Student: The target is a glyoxalase from Bacillota: MYKYDDMCLKAFLENQLQLFDEKVAETPEEADEFLDDVMAVVVDTLEDVRDYFEEAGMDTSDMSGDELKEASEVFHLPDGRYLIVEG

The starting binder is this nanobody: QLQLVESGGGLVQAGGSLRLSCTASGSANYMGWFRQGPGKEREFVAVINVGGGTTYYVDSVKGRFTISRDNAKNTLYLQMNSLKSEDTAVYYCAATNDNNSGDYQYWGKGTRVTVSS

The two are predicted to dock like this:
């Protein structure tokens, strides 16, 4: 069974060039393996995104919500969740 | 300004089918359907990437609803089969030019779907 749900896999497959110069995955299986290898996280809210970046050492106090959403690492999902993938 | 006009809502018995349409005045990167049931928050139902054709569905409608688009008519469809009482809601057409499918700037006025038992 996949570690990431179908929505995450589709969103990454469709939008991975936002983060990478070339496709790193072309099938759901490849996407799931890649996301697991880089320990991609799914969070529920924009403040959770901010918390993620701050725990990684970024000072986000001057970043607007729109700036957080526009980060290359952030994939805003149709159900309102965020998939965060390190490049 | 992108304008969105829904149609096709109505009253239908449980187990029945209904097809919603949304005519758009122009193009968008993503188009989709959202719904708001009685006493609930608006929720994502189905979204399509207009260019690539990738579709996304909320789990509760998978296998029952199909989103599609007629590019020549700038019209988005939602085919709803095997309808259940919990599908009762106002259905909104939405669109965005963002590269991600999570934020929608353009909304229709909605069309009401009522599923009776």
């Amino acid at each position: 069974m996949y570690k990431y749900d179908d929505m995450c896999l589709k969103a990454f497959l469709e939008n991975q060039l936002q983060l990478f110069d070339e496709k790193v995955a072309e099938t759901p299986e490849e996407a799931d393996e890649f996301l697991d290898d880089v320990m991609a996280v799914v969070v529920d809210t924009l403040e959770d995104v901010r918390d993620y970046f701050e725990e990684a050492g970024m000072d986000t106090s001057d970043m607007s919500g729109d700036e957080l959403k526009e980060a290359s690492e952030v994939f805003h999902l149709p159900d309102g969740r965020y998939l965060i993938v390190e490049g | 300004q992108l304008q969105l006009v829904e149609s096709g809502g109505g009253l239908v018995q449980a187990g029945g089918s209904l097809r919603l349409s949304c005519t758009a005045s122009g193009s968008a990167n993503y188009m989709g359907w959202f719904r708001q049931g009685p006493g609930k928050e608006r929720e994502f139902v189905a979204v399509i990437n207009v260019g690539g054709g990738t579709t996304y569905y909320v789990d509760s409608v998978k296998g029952r609803f199909t989103i599609s688009r007629d590019n020549a008519k700038n019209t988005l469809y939602l085919q709803m089969n095997s309808l259940k009482s919990e599908d009762t809601a106002v259905y909104y057409c939405a669109a965005t030019n963002d590269n991600n499918s999570g934020d929608y700037q353009y909304w229709g006025k909605g069309t009401r779907v009522t599923v009776s038992s």

How does it sit?

Tutor: Every structure and outcome here is computed, not measured. Numbering runs sequentially along each chain. Binder Tyr30, Asn49, Thr54 and Tyr56 all hydrogen-bond to Glu14 on a target helix. Binder Phe44 and Tyr56 rest against target Met7 and Pro78, while binder Gly102 pairs backbones with His76 on a target strand. Salt bridges join binder Lys62 and Asp103 to target Asp6 and Lys69, respectively.

Student: Taking this binder as the template, what does Y30H/N99L do?

Tutor: Predicted affinity decreases sharply. Binder Leu99 gains contact with target His76, but His30 lacks the tyrosine's hydrogen bonds to target Glu14 and Asn15, perhaps because it is shorter. The salt bridge to target Lys69 also goes.

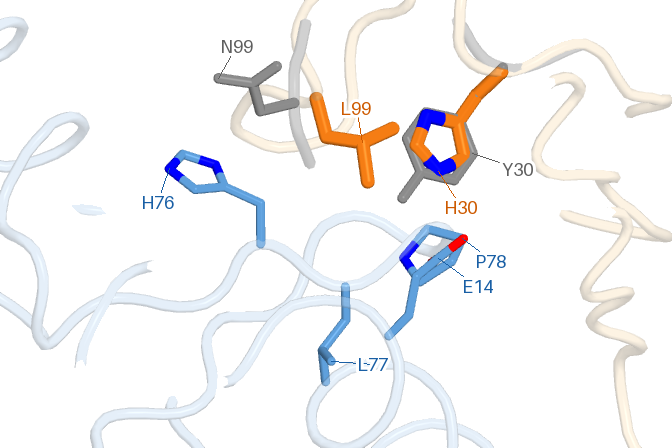
Y30H/N99L near target Glu14 and His76, with the old binder overlaid on the new pose: old side chains gray, new orange, target blue. Each close-up shows one of several predicted models, with close polar atoms joined by dashes; some don't hold up in repeat predictions, and the text doesn't count them.

Student: And T55E/S101L?

Tutor: Predicted affinity increases, making this variant the template. Binder position 55 keeps its backbone hydrogen bond to target Lys10. Where serine only grazed, Leu101 lies against target Leu77 and Pro78 and pairs backbones with His76. The added nonpolar contact plausibly helps, though neither edit is isolated.

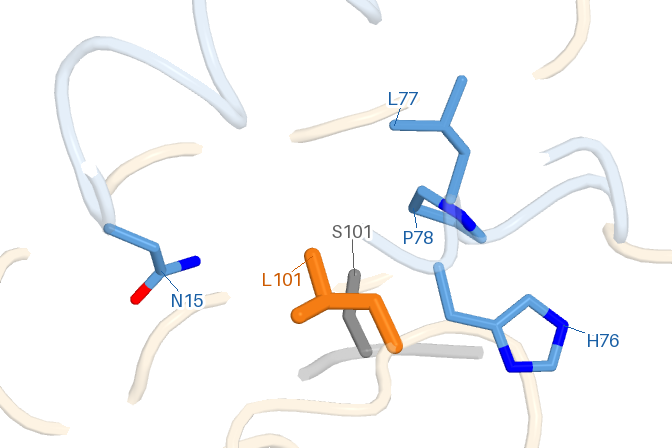
S101L beside target His76, Leu77 and Pro78.

Student: What about Y30L/T54K?

Tutor: Predicted affinity is far lower, and no reliable pose emerges. In the template, Tyr30 and Thr54 both hydrogen-bond to target Glu14. Removing both hydroxyls may cost more than a positive lysine can repay.

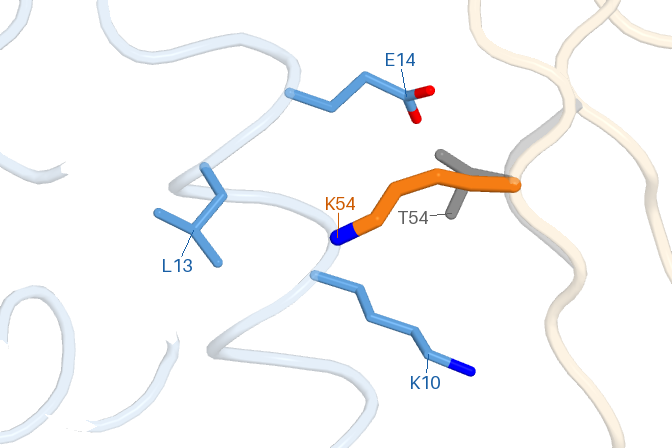
T54K overlaid on the template's pose, near target Lys10, Leu13 and Glu14.

Student: How does Y56R/L101F fare?

Tutor: There is a large decrease in predicted affinity. The template's Tyr56 and Leu101 both lean on target Pro78, and charge or extra bulk may suit that nonpolar patch poorly. The variant cannot be placed with confidence, so its contacts are unknown.

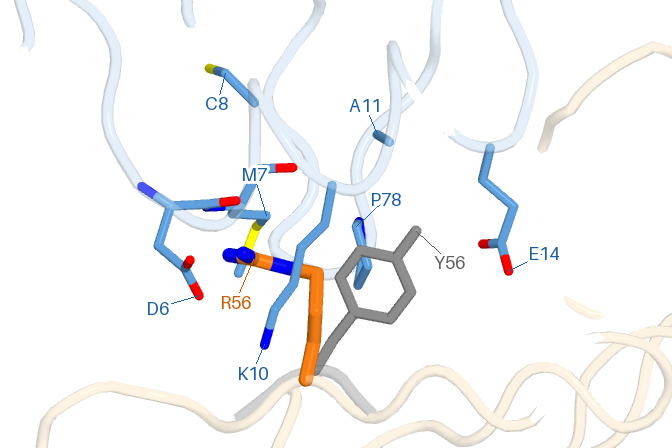
Y56R overlaid on the template's pose, near target Met7, Lys10, Glu14 and Pro78.

Student: And Y56V/N100S?

Tutor: Predicted affinity is much lower. Binder Ser100 preserves the hydrogen bond to target His76. Val56 touches target Met7 and Lys10 but gives up the tyrosine's hydrogen bonds and its contacts with Ala11 and Pro78. Valine may be too small to span the patch.

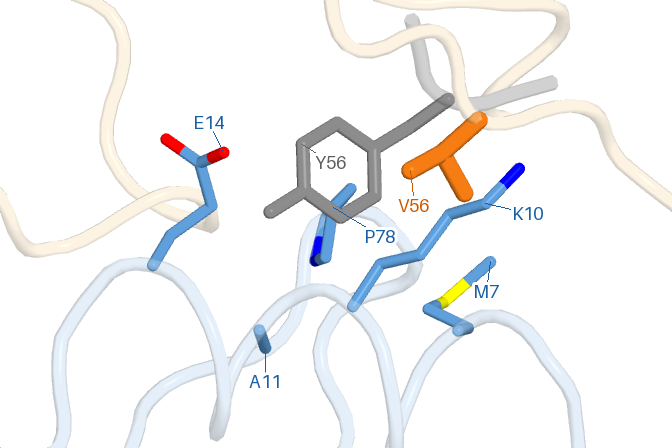
Y56V with target Met7, Lys10, Glu14 and Pro78.

Student: What happens with Y30G/L101V?

Tutor: Predicted affinity decreases greatly. Binder Gly30 has no side chain to offer target Glu14 or Asn15, and Val101 keeps target Pro78 but loses Leu77. New hydrogen bonds from binder Gly102 to target His76 apparently cannot compensate.

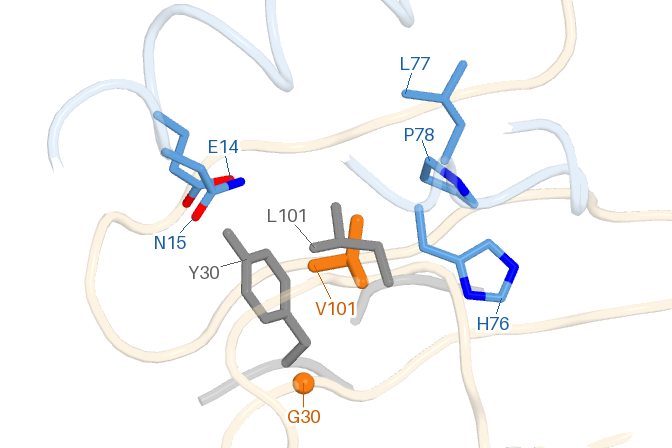
Y30G/L101V near target Glu14, Asn15, Leu77 and Pro78.

Student: What about N99D/G102L?

Tutor: This variant has lower predicted affinity. Binder Leu102 reaches target His76, Gly80 and Tyr82, but the glycine's backbone bond to target Leu77 disappears. Binder Asp99 also loses the asparagine's hydrogen bond to target Asn15. Either edit could be responsible.

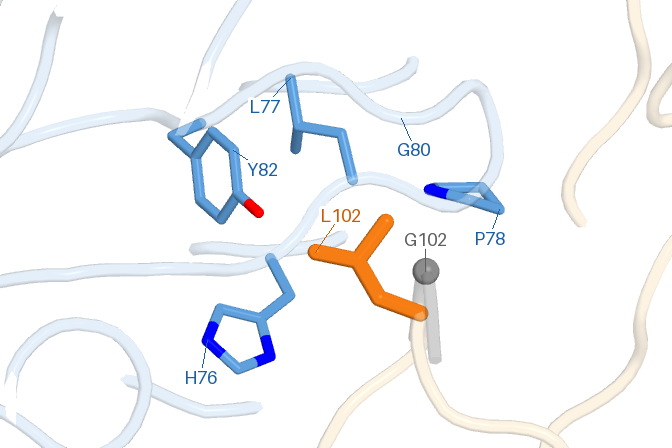
G102L beside target His76, Gly80 and Tyr82.

Student: And N99P/G102K, at the same positions?

Tutor: Predicted affinity is essentially unchanged, so the template stays. Binder Pro99 lets go of target Asn15, while Lys102 trades the backbone bond to target Leu77 for contact with His76 and a salt bridge to Glu70. Gains and losses may cancel.

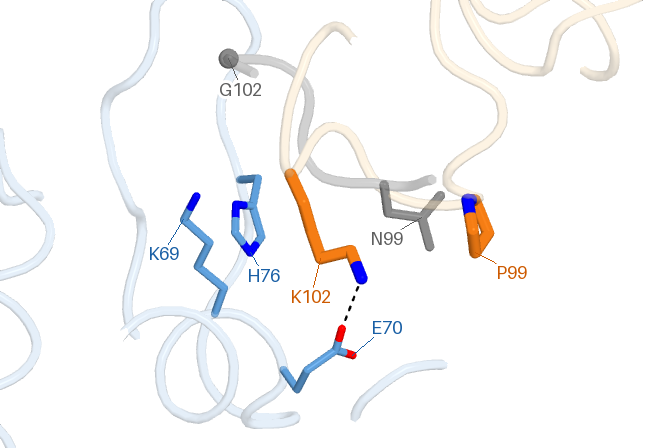
N99P/G102K near target Lys69, Glu70 and His76, with the old binder overlaid on the new pose.

Student: What does Y56I/N100D do?

Tutor: Predicted affinity is higher, and this becomes the template. Binder Ile56 forfeits the tyrosine's hydrogen bonds but touches target Met7, Lys10 and, unlike valine, Pro78. That suggests nonpolar reach matters more here than a hydroxyl. Binder Asp100 still hydrogen-bonds to target His76, and its carboxylate may be a better partner, so credit cannot be assigned.

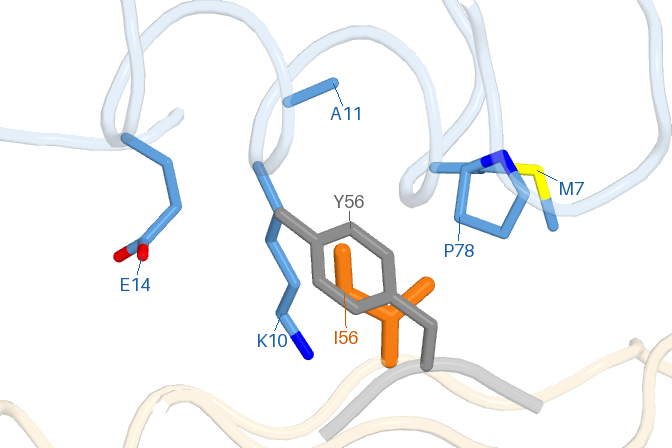
Y56I among target Met7, Lys10, Ala11 and Pro78.

Student: From there, D100N/L101F?

Tutor: Predicted affinity decreases steeply. Binder Asn100 only brushes target His76, losing the aspartate's hydrogen bond. Phe101 keeps the leucine's contacts with target Ala11 and Pro78 and adds Glu14, while binder Thr54 loses its packing there. The ring may crowd that polar site.

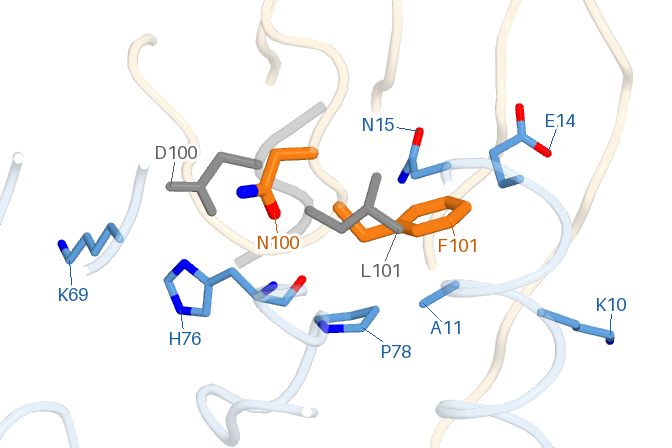
D100N/L101F near target Ala11, Glu14, His76 and Pro78.

Student: How about N49T/L101Y?

Tutor: It gives much lower predicted affinity. Binder Thr49 touches target Glu14 without the asparagine's hydrogen bond, and binder Tyr30 loses its bond there too. Tyr101, like phenylalanine, extends to that glutamate, so either edit might disturb the network.

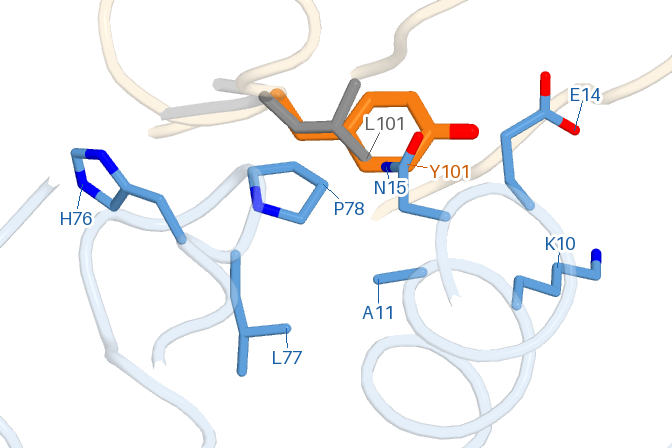
L101Y beside target Ala11, Glu14 and Pro78.

Student: And V47M/D100P?

Tutor: Predicted affinity is far lower, with no dependable pose. The template's Val47 hardly reaches target Pro78, while its Asp100 bonds to target His76. Proline cannot make that side-chain bond and restricts the loop, but this explanation is only an inference.

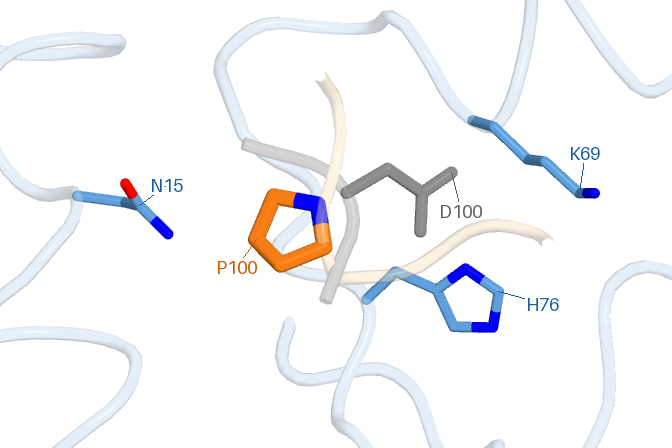
D100P overlaid on the template's pose, near target Asn15, Lys69 and His76.

Student: What comes of N49K/D100L?

Tutor: A large decrease in predicted affinity, and the placement is again uncertain. The edits replace the binder's hydrogen-bonding partners for target Glu14 and His76, possibly loosening its hold on helix and strand together.

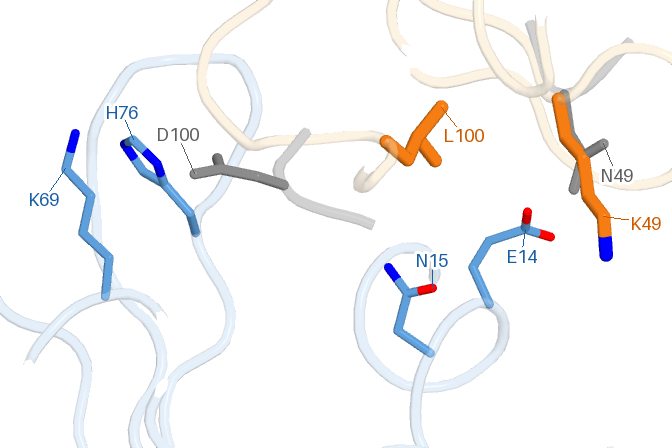
N49K/D100L overlaid on the template's pose, near target Glu14 and His76.

Student: What about D100L/G102L?

Tutor: Predicted affinity decreases markedly. Binder Leu102 makes more contact with target His76 than glycine did, but Leu100 cannot replace the aspartate's hydrogen bond. Binder Ile56 also slips off target Pro78. Nonpolar bulk seems a poor substitute here.

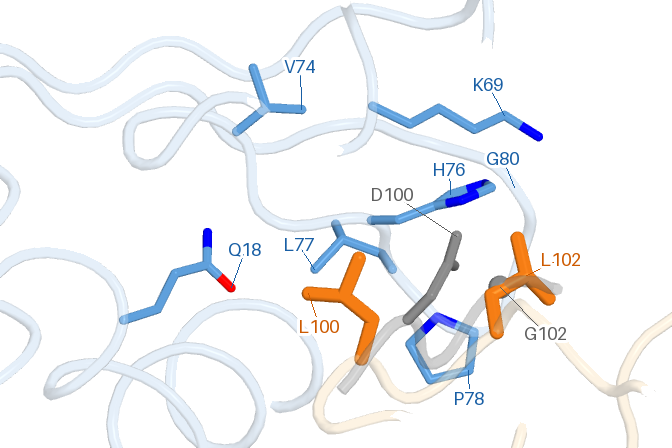
D100L/G102L near target Gln18, Val74 and His76.

Student: And D100L/G102H?

Tutor: Predicted affinity is lower than the template's. Binder His102 settles against target His76 and Pro78, but Leu100 finds no lasting contact, and the salt bridge to target Lys69 goes. The loss is smaller than with Leu102, suggesting histidine is better tolerated in this background.

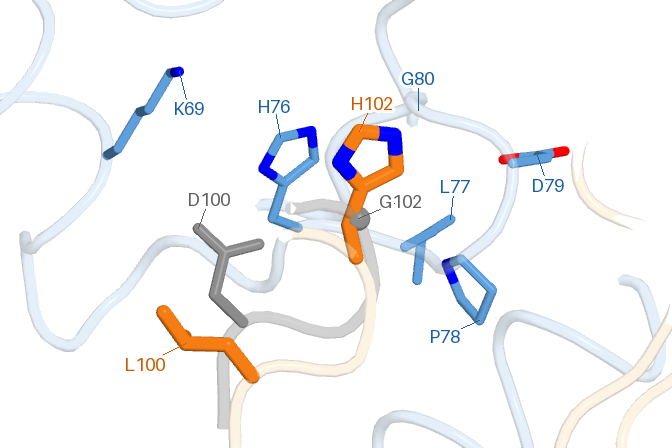
D100L/G102H near target Lys69, His76 and Pro78.

Student: How does V47I/D103E fare?

Tutor: Predicted affinity stays about level, and the template is kept. Binder Glu103 preserves the salt bridge to target Lys69, and the larger Ile47 reaches target Pro78. Reduced packing at target Glu14 and Asn15 may offset that gain.

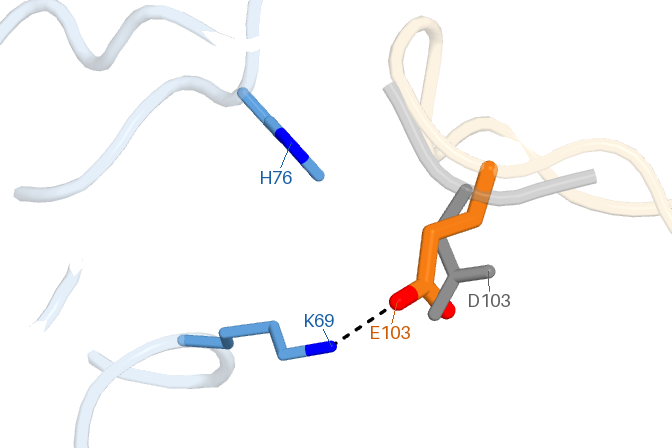
D103E with target Lys69 and His76.

Student: Which design is best overall?

Tutor: The one carrying T55E/Y56I/N100D/S101L, with a confidently modelled interface and far higher predicted affinity than the start: QLQLVESGGGLVQAGGSLRLSCTASGSANYMGWFRQGPGKEREFVAVINVGGGTEIYVDSVKGRFTISRDNAKNTLYLQMNSLKSEDTAVYYCAATNDNDLGDYQYWGKGTRVTVSS

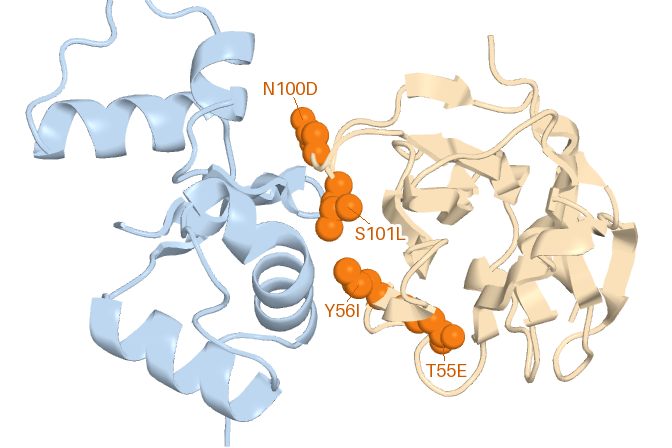
The whole final complex, target pale blue and binder pale orange, with side chains that differ from the start as orange spheres.

Student: So what does this target want from a binder?

Tutor: The predictions favor hydrogen-bond donors around target Glu14, supplied by binder Tyr30, Asn49 and Thr54. They favor nonpolar cover over target Met7, Ala11 and Pro78, from binder Phe44 and the medium-sized aliphatic Ile56 and Leu101. Binder Asp100 suits target His76, while Lys62 and either acid at 103 complement target Asp6 and Lys69.

Variants fare poorly when they strip Glu14's partners, put valine or arginine at binder position 56, leucine or proline at 100, or valine or an aromatic ring at 101. Enlarging position 102 brings no predicted gain. Because the edits come in pairs, these single-position preferences remain inferences.